# Mutational analysis of an antibody Fv against a bacterial nucleotidyltransferase domain

The target is a bacterial protein containing a polymerase beta nucleotidyltransferase domain.

Target sequence: MVIADPHLDEIVRLLKGYEPERIILFGSRARGDADEYSDYDLIVIKRTERPFLERLRDMVPYLVAFGRTADILVYTPEEFEQMGEVGLGWMVRQEGVVLYERPQDGSAQVV

The site comprises a loop from G84 to G87, the helical residues M83, L88, W90, M91, Q94 and E95, and, earlier in the chain, R31 and D33. The binder is an antibody Fv.

Starting sequences: VH: EVQLQESGPSLVKPSQTLSLTCSVTGDSITRRSWSWIRKFPGNKLEYMGYISDSGVTYYHPSLKSRISITRDTSKNQYYLQLNSVTTEDTATYYCARMGFDYWGQGTSVTVSS VL: DIVLTQSPATLSVTPGDSVSLSCRASQSVDDFLHWYQQKSHESPRLLIKYATRLISGIPSRFSGSGSGTDFTLSINSVETEDFGMYFCQQNEAQPITFGGGTKLEIK

Predicted starting complex, target first:
Amino acid sequence: MVIADPHLDEIVRLLKGYEPERIILFGSRARGDADEYSDYDLIVIKRTERPFLERLRDMVPYLVAFGRTADILVYTPEEFEQMGEVGLGWMVRQEGVVLYERPQDGSAQVV
Amino acid sequence: EVQLQESGPSLVKPSQTLSLTCSVTGDSITRRSWSWIRKFPGNKLEYMGYISDSGVTYYHPSLKSRISITRDTSKNQYYLQLNSVTTEDTATYYCARMGFDYWGQGTSVTVSS
Amino acid sequence: DIVLTQSPATLSVTPGDSVSLSCRASQSVDDFLHWYQQKSHESPRLLIKYATRLISGIPSRFSGSGSGTDFTLSINSVETEDFGMYFCQQNEAQPITFGGGTKLEIK
Repeated sequence: MVIADPHLDEIVRLLKGYEPERIILFGSRARGDADEYSDYDLIVIKRTERPFLERLRDMVPYLVAFGRTADILVYTPEEFEQMGEVGLGWMVRQEGVVLYERPQDGSAQVV
Repeated sequence: EVQLQESGPSLVKPSQTLSLTCSVTGDSITRRSWSWIRKFPGNKLEYMGYISDSGVTYYHPSLKSRISITRDTSKNQYYLQLNSVTTEDTATYYCARMGFDYWGQGTSVTVSS
Repeated sequence: DIVLTQSPATLSVTPGDSVSLSCRASQSVDDFLHWYQQKSHESPRLLIKYATRLISGIPSRFSGSGSGTDFTLSINSVETEDFGMYFCQQNEAQPITFGGGTKLEIK
């Protein structure tokens, strides 16, 4: 699904400075039933040893720079995998839109 | 249009391994998670487990010692193996995409000597 | 495991009646509760996701309500094609579980 929203392009550009593995949009904007006042709901997949709450604090500069209402949750790849297909993991895997994925730098890539 | 189709034996002897195949068309098995669900006589549904888009598996704790879910991405198929079956494993087996929005037709499996 | 208890086990009605089917969870599942129909010799069909969201292509006589532990599937003016089994299912926590079902049958 392609979502044309310049605000999404901006938050993705900002969040690339955090060097995430993946950024996923979910919620009403991913479903296409958002209005102009709807939040931007994002999952950021990031390899990190920082505790969950510290990751939320790490997002504050990006939220300030973005300047719009957004919820950003940060999970490691392992945490997101362990979340599995229940709760938020079910919803994101069903309706989430991948906005960014870190290119895989593979020595086996021959094009 | 996503379609799923189960295949495998309809009769398995106790202590043997039940092996089933789910063939998927209309979607790539590497894009979503894919599950096995069975319905016992008496209309009781049991979720058995899944294989994720990345190939990681989850198994229901009651089956964890006996179940294996695998896939072949080149054939767009995923598989169920259930070891050491007993008559209590007699059921209709379904493959289903996680979200449970698309199901196979189901295949009836009887475990009997 | 989160146990889903459906009641009644069997509901006998005449076409045109309106009915409500209950699903109760042993602990809160928020809105991670889904409803399925299974007719004889068919696979289950998803009717309602997240307690209240009707699936595209499902008749509007079906509706869902509830959150937390108490959920209801309602069918306004039952039609002959509605007879069969109805299951609830939760995905708030592993393992994913189904209710025992309600059989909707003709009186």

Binder residues are marked HC (heavy chain) or LC (light chain), and unmarked residues belong to the target. Numbering runs sequentially along each chain. Every structure and every verdict on binding here comes from computation, not experiment. Each trial is compared with the parent sequence, the best design up to that point.

(1) The first trial pairs HC S33N in CDR-H1 with HC Y50A in CDR-H2. Both original residues pack against E85, and the serine also hydrogen-bonds to it. The variant is inferior by the score and is discarded. It has no reliably predicted binding mode, perhaps because two supports for the same glutamate change at once.

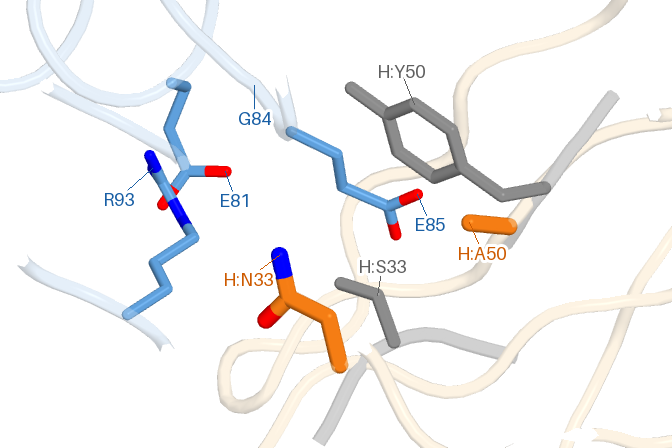
HC S33N and HC Y50A near E81, G84, E85 and R93, with old side chains gray, new ones orange and target residues blue. Each close-up shows one of several predicted models, with close polar atoms joined by dashes; the text goes by what most predictions agree on, which may be fewer bonds.

(2) HC Y50D and HC S52D replace a contact with E85 and a hydrogen bond to E81, while LC I96V shortens a CDR-L3 residue lying against V86 and W90. By the score the result is inferior, and the parent sequence stands. The complex cannot be placed with confidence. Two new carboxylates facing two target glutamates would be expected to repel them.

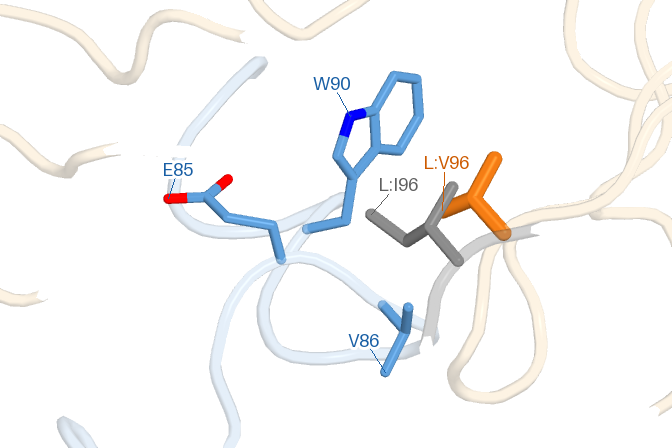
LC I96V beside E85, V86 and W90.

(3) HC Y50F removes the hydroxyl from the ring against E85. LC R53P replaces a CDR-L2 arginine that forms a salt bridge with E95 and sits near the like-charged R31. This pair is inferior by the score and is dropped. With no dependable pose, the cost could lie in the missing hydroxyl, the lost charge pair or proline's constraint on the backbone.

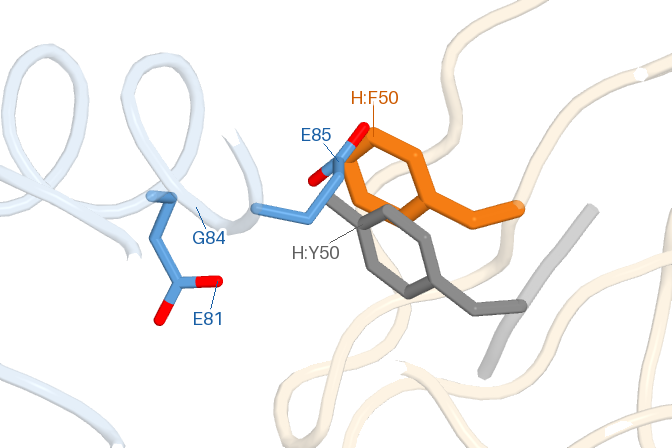
HC Y50F with E81, G84 and E85.

(4) HC M98S shortens a CDR-H3 residue that packs on E85 and W90 and bonds to Q94 through its backbone. It comes with LC E92L and LC A93Q, where both old residues graze V86 and the glutamate also grazes G87. The combination is superior by the score and becomes the parent sequence. HC S98, HC S35 and HC Y47 now hydrogen-bond to E85, although HC S33 loses hold of it. LC N91 trades its W90 contact for a bond to the E85 backbone, and LC L92 gains a backbone bond with G87. Better hydrogen bonding to the loop, or removing an acid near an acidic site, may account for the gain.

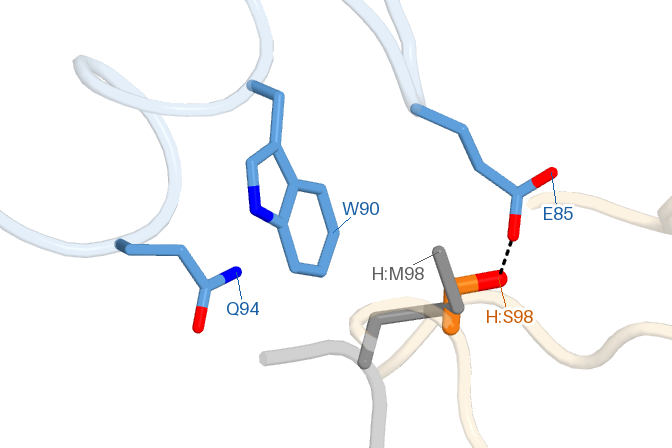
HC M98S among E85, W90 and Q94.

(5) HC Y50G and LC Y50S remove the rings resting on E85 and M91, respectively. The score rates the variant far inferior, so neither is kept. No credible pose emerges, plausibly because such small residues leave gaps on both sides of the interface.

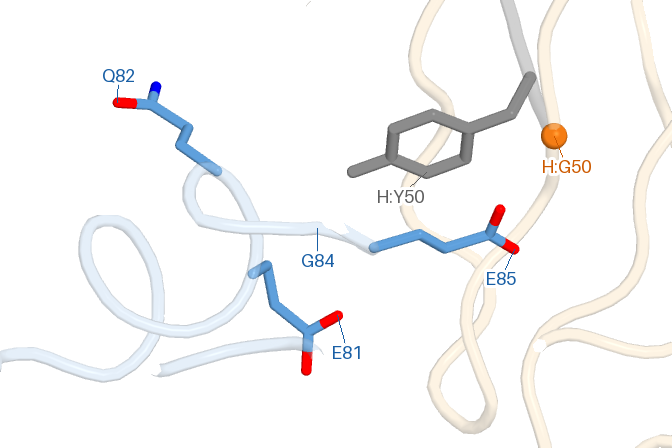
HC Y50G near E81, Q82, G84 and E85.

(6) HC S98M restores methionine in place of the serine that bonds to E85 and touches W90, and LC Y50N replaces the ring on M91. Superior by the score, this design is carried forward. The methionine packs on E85, while LC N50 and LC F32 meet W90. HC S33 regains E85, and the bonds to it from HC S35, HC Y47 and LC N91 disappear. Closer packing around W90 may help, but the contacts do not clearly explain the gain.

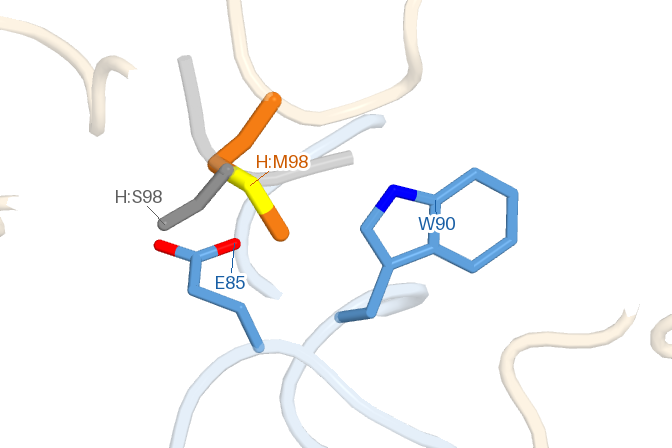
HC S98M beside E85 and W90.

(7) HC Y50R exchanges the ring on E85 for a positive side chain, and HC S54D alters a CDR-H2 serine that just reaches E81. The outcome is far inferior by the score, and both are rejected. The pose becomes uncertain. Opposite charge may be no substitute for the ring's shape, and the aspartate may also repel E81.

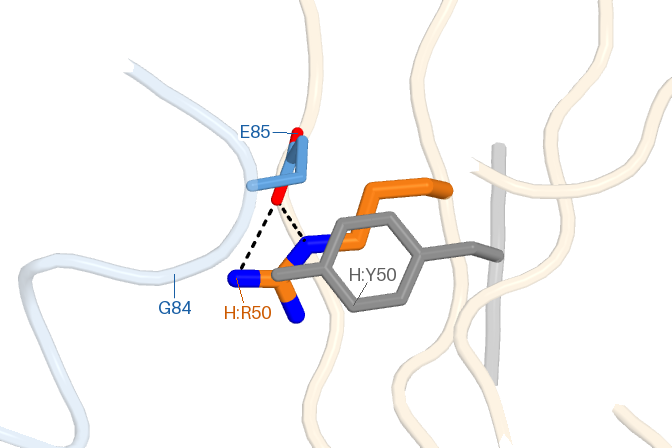
HC Y50R with G84 and E85.

(8) HC S54R changes the same marginal contact with E81, alongside LC N50L at the asparagine against W90. The two designs are about level by the score, so the parent sequence is retained. The leucine packs on both W90 and M91, while the arginine approaches the like-charged R22. These effects may cancel, or both may be small.

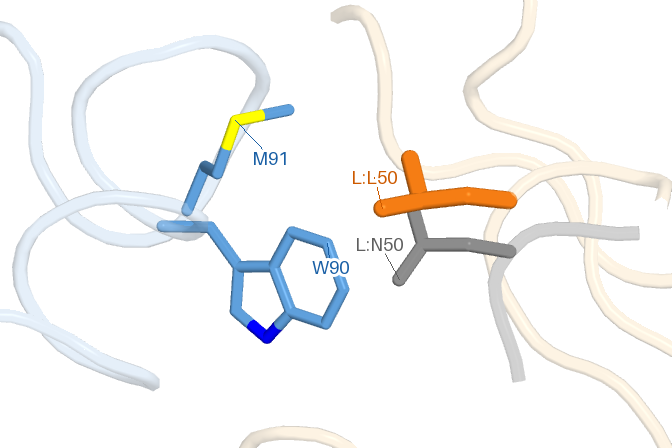
LC N50L beside W90 and M91.

(9) HC Y50T places a small, branched residue where the ring meets E85. LC N91F enlarges a CDR-L3 residue that touches W90 and shares a backbone bond with G87. Far inferior by the score, the variant is set aside. Its placement is unreliable, which could reflect lost packing at E85 or crowding at W90.

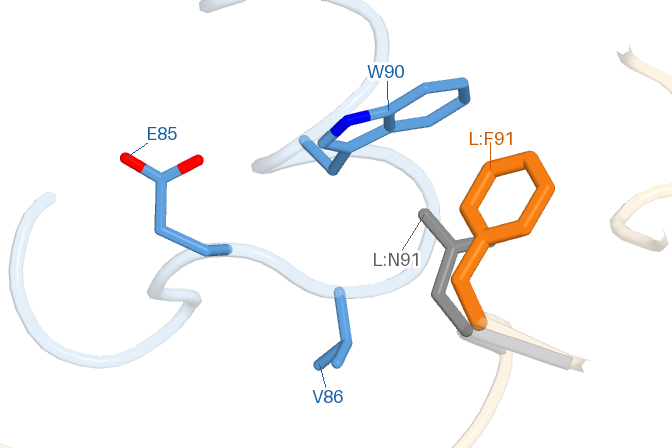
LC N91F overlaid on the parent pose, with E85, V86 and W90.

(10) LC H34V replaces a CDR-L1 histidine against W90, and LC L92P alters a residue whose backbone bonds with G87. The parent sequence stays, as the variant is far inferior by the score. No trustworthy complex is predicted. Proline lacks an amide hydrogen and may distort CDR-L3, while valine may fall short of W90.

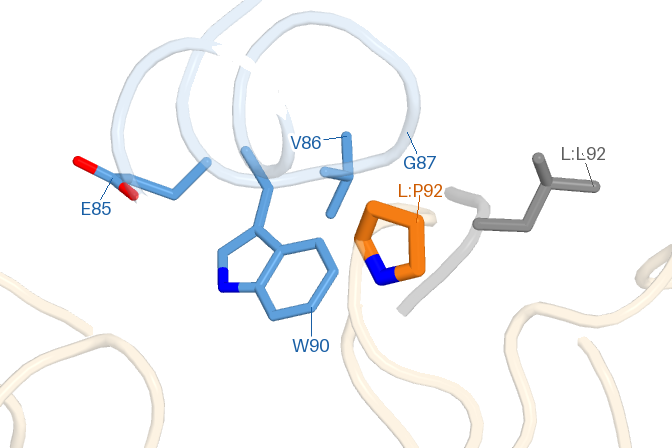
LC L92P overlaid on the parent pose, with E85, V86, G87 and W90.

(11) LC R53N neutralizes the arginine paired with E95 and close to R31, and LC I96W enlarges the residue against V86. By the score this is far inferior, and it goes no further. The binding mode is unresolved. The salt bridge cannot survive the mutation, and an indole may be too bulky beside V86.

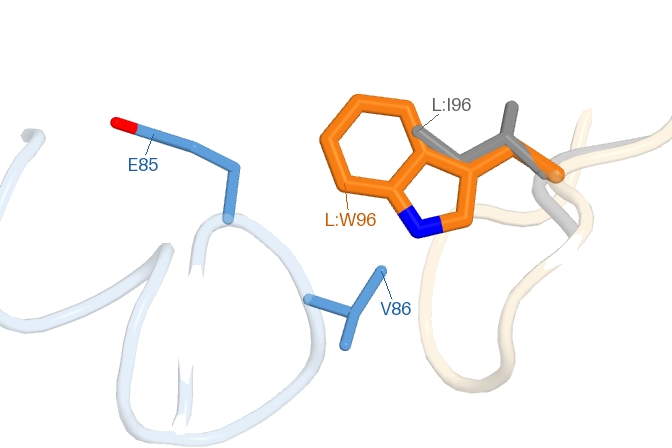
LC I96W overlaid on the parent pose, with E85 and V86.

(12) LC F32Y adds a hydroxyl to the CDR-L1 ring against G87 and W90. LC N91D and LC L92P change the residues bonded to the G87 backbone, the first of which also touches W90. The trio proves far inferior by the score and is discarded. Again no pose is dependable. The recurring proline is a suspect, as is a charge beside W90.

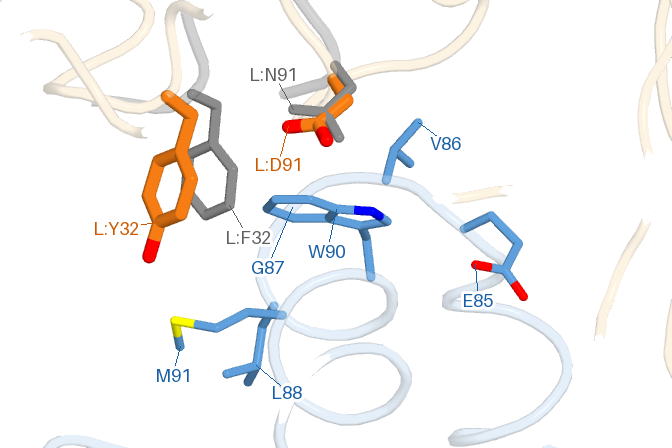
LC F32Y and LC N91D overlaid on the parent pose, with E85, V86, G87, W90 and M91.

(13) HC R32T replaces a CDR-H1 arginine that now has no stable target contact, and LC Q94Y replaces a CDR-L3 glutamine against V86. The score finds this design superior, making it the parent sequence. The tyrosine keeps the V86 contact and hydrogen-bonds to the E85 backbone. The threonine brushes Q94, and HC M98 regains W90. A ring that both packs and bonds is a likely contributor, although it is not tested alone.

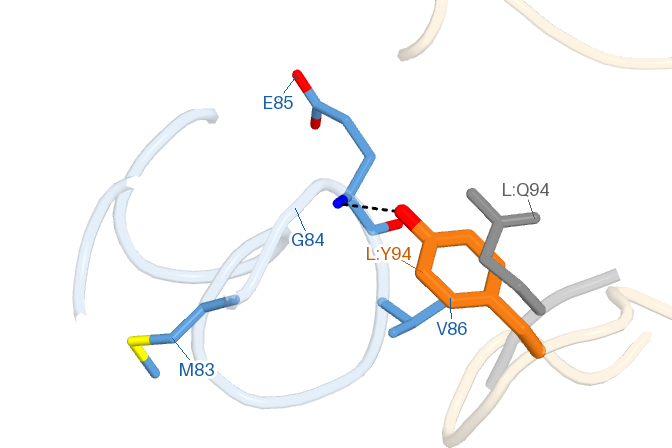
LC Q94Y with M83, G84, E85 and V86.

(14) HC T32V alters the light contact with Q94, HC S33D replaces the serine bonded to E85, and HC G99L adds a side chain where CDR-H3 skims W90 and Q94. The variant is far inferior by the score and is not adopted. The leucine packs on W90 and Q94, and the LC makes new contacts with both and with the E85 backbone. However, the valine has no lasting contact, HC M98 and LC K49 lose W90, and LC R53 loses R31. The likeliest cause is the aspartate, which turns a hydrogen bond with E85 into a meeting of like charges.

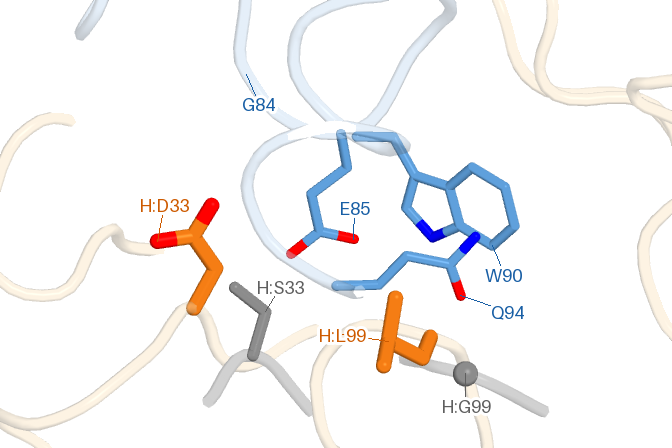
HC S33D and HC G99L near G84, E85, W90 and Q94.

(15) HC Y50M replaces the ring on E85, HC V56I extends a faint contact with E81, and LC Y94P removes the tyrosine that packs on V86 and bonds to the E85 backbone. This set ranks far inferior by the score, leaving the parent sequence unchanged. The prediction settles on no firm pose, perhaps because the loop loses two aromatic partners together.

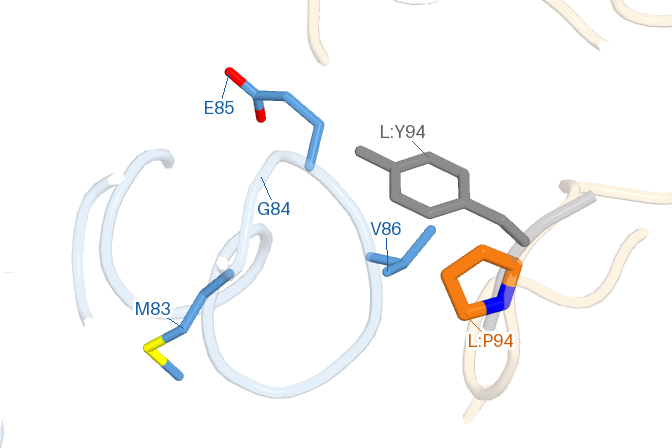
LC Y94P overlaid on the parent pose, with M83, G84, E85 and V86.

(16) HC G99K lengthens the glycine that skims W90 and Q94, while LC N50Y restores tyrosine where asparagine now only grazes W90. The pair is superior by the score and is adopted. The lysine packs on Q94, and the tyrosine covers W90, M91 and E95, hydrogen-bonding to the last. HC T32 bonds to Q94, and HC M98 adds packing on Q94 and a backbone bond to W90, although LC K49 loses W90. Fuller coverage of the helix probably explains the gain. Since this tyrosine was removed in the successful trial 6, its value may depend on its surroundings.

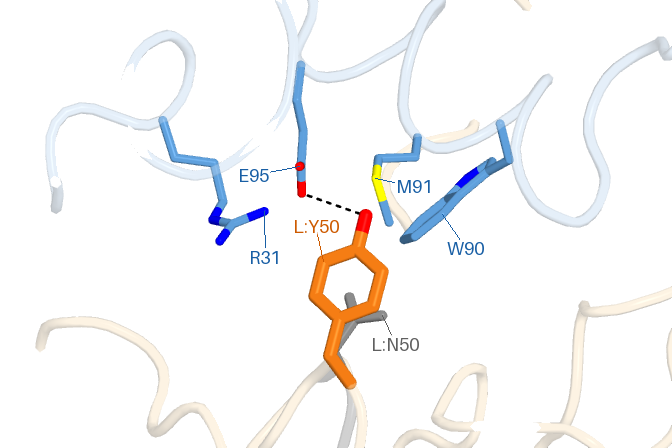
LC N50Y among R31, W90, M91 and E95.

(17) HC T32Y enlarges the residue bonded to Q94, HC F100L changes a CDR-H3 ring at the edge of W90, and LC N91K replaces the asparagine contacting G87 and W90. By the score the design is far inferior, and it is rejected. No confident placement remains. The tyrosine and lysine may crowd the helix, but the three effects cannot be separated.

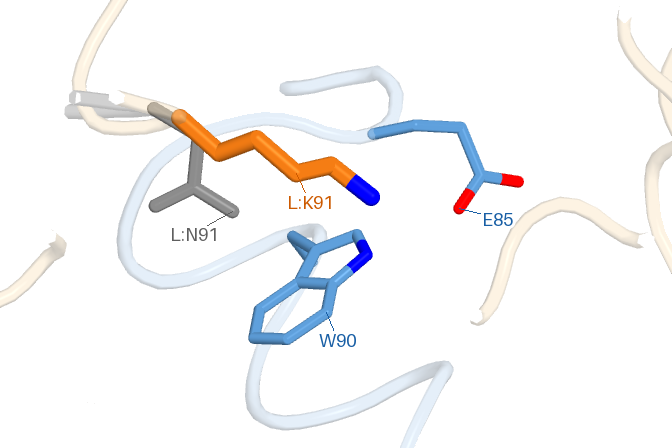
LC N91K beside E85 and W90.

(18) LC F32L replaces the ring against G87 and M91, and LC N91F again changes the residue that bonds with G87 and touches W90. The result is inferior by the score, so the parent sequence holds. Both new residues keep those contacts, and only the packing of LC R53 on R31 is lost, which hardly explains the decline. The pose survives with LC F91 here, suggesting that HC Y50T was the greater problem in trial 9, albeit in a different background.

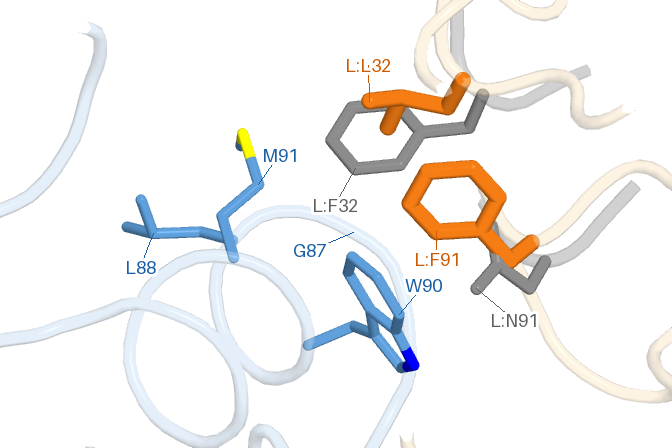
LC F32L and LC N91F with G87, L88, W90 and M91.

The best design is that of trial 16, which is far superior to the start by the score and has a confidently predicted interface. Its net mutations are HC R32T, HC G99K, LC E92L, LC A93Q and LC Q94Y.

Final sequences: VH: EVQLQESGPSLVKPSQTLSLTCSVTGDSITRTSWSWIRKFPGNKLEYMGYISDSGVTYYHPSLKSRISITRDTSKNQYYLQLNSVTTEDTATYYCARMKFDYWGQGTSVTVSS VL: DIVLTQSPATLSVTPGDSVSLSCRASQSVDDFLHWYQQKSHESPRLLIKYATRLISGIPSRFSGSGSGTDFTLSINSVETEDFGMYFCQQNLQYPITFGGGTKLEIK

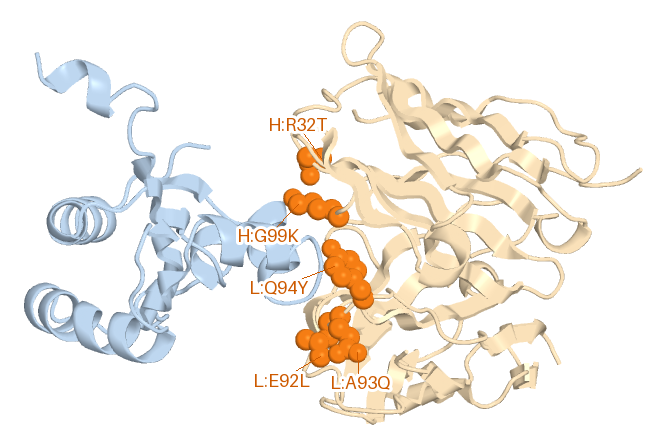
The final complex, with the target pale blue, the binder pale orange and side chains that differ from the start as orange spheres.

For this target, the predictions favor surrounding E85 with uncharged partners: a small hydrogen-bond donor at HC 33, methionine at HC 98 and tyrosine at HC 50. Every variant replacing that tyrosine loses its pose, although each carries other mutations too. Along the rest of the loop, they favor tyrosine at LC 94, a moderately sized hydrophobic residue at LC 96 against V86, and backbone bonds from LC N91 and LC L92 to G87.

On the helix, the favored arrangement places rings at LC 32, LC 34 and LC 50 around W90 and M91, with a small polar residue at HC 32 and lysine at HC 99 against Q94. Positive charges at LC 49 and LC 53 pair with E95 and D33, respectively. The predictions argue against acids facing E81 or E85, prolines at the LC contact positions, and added bulk at LC 91 or LC 96, though all of these are inferred from mutations made in combination.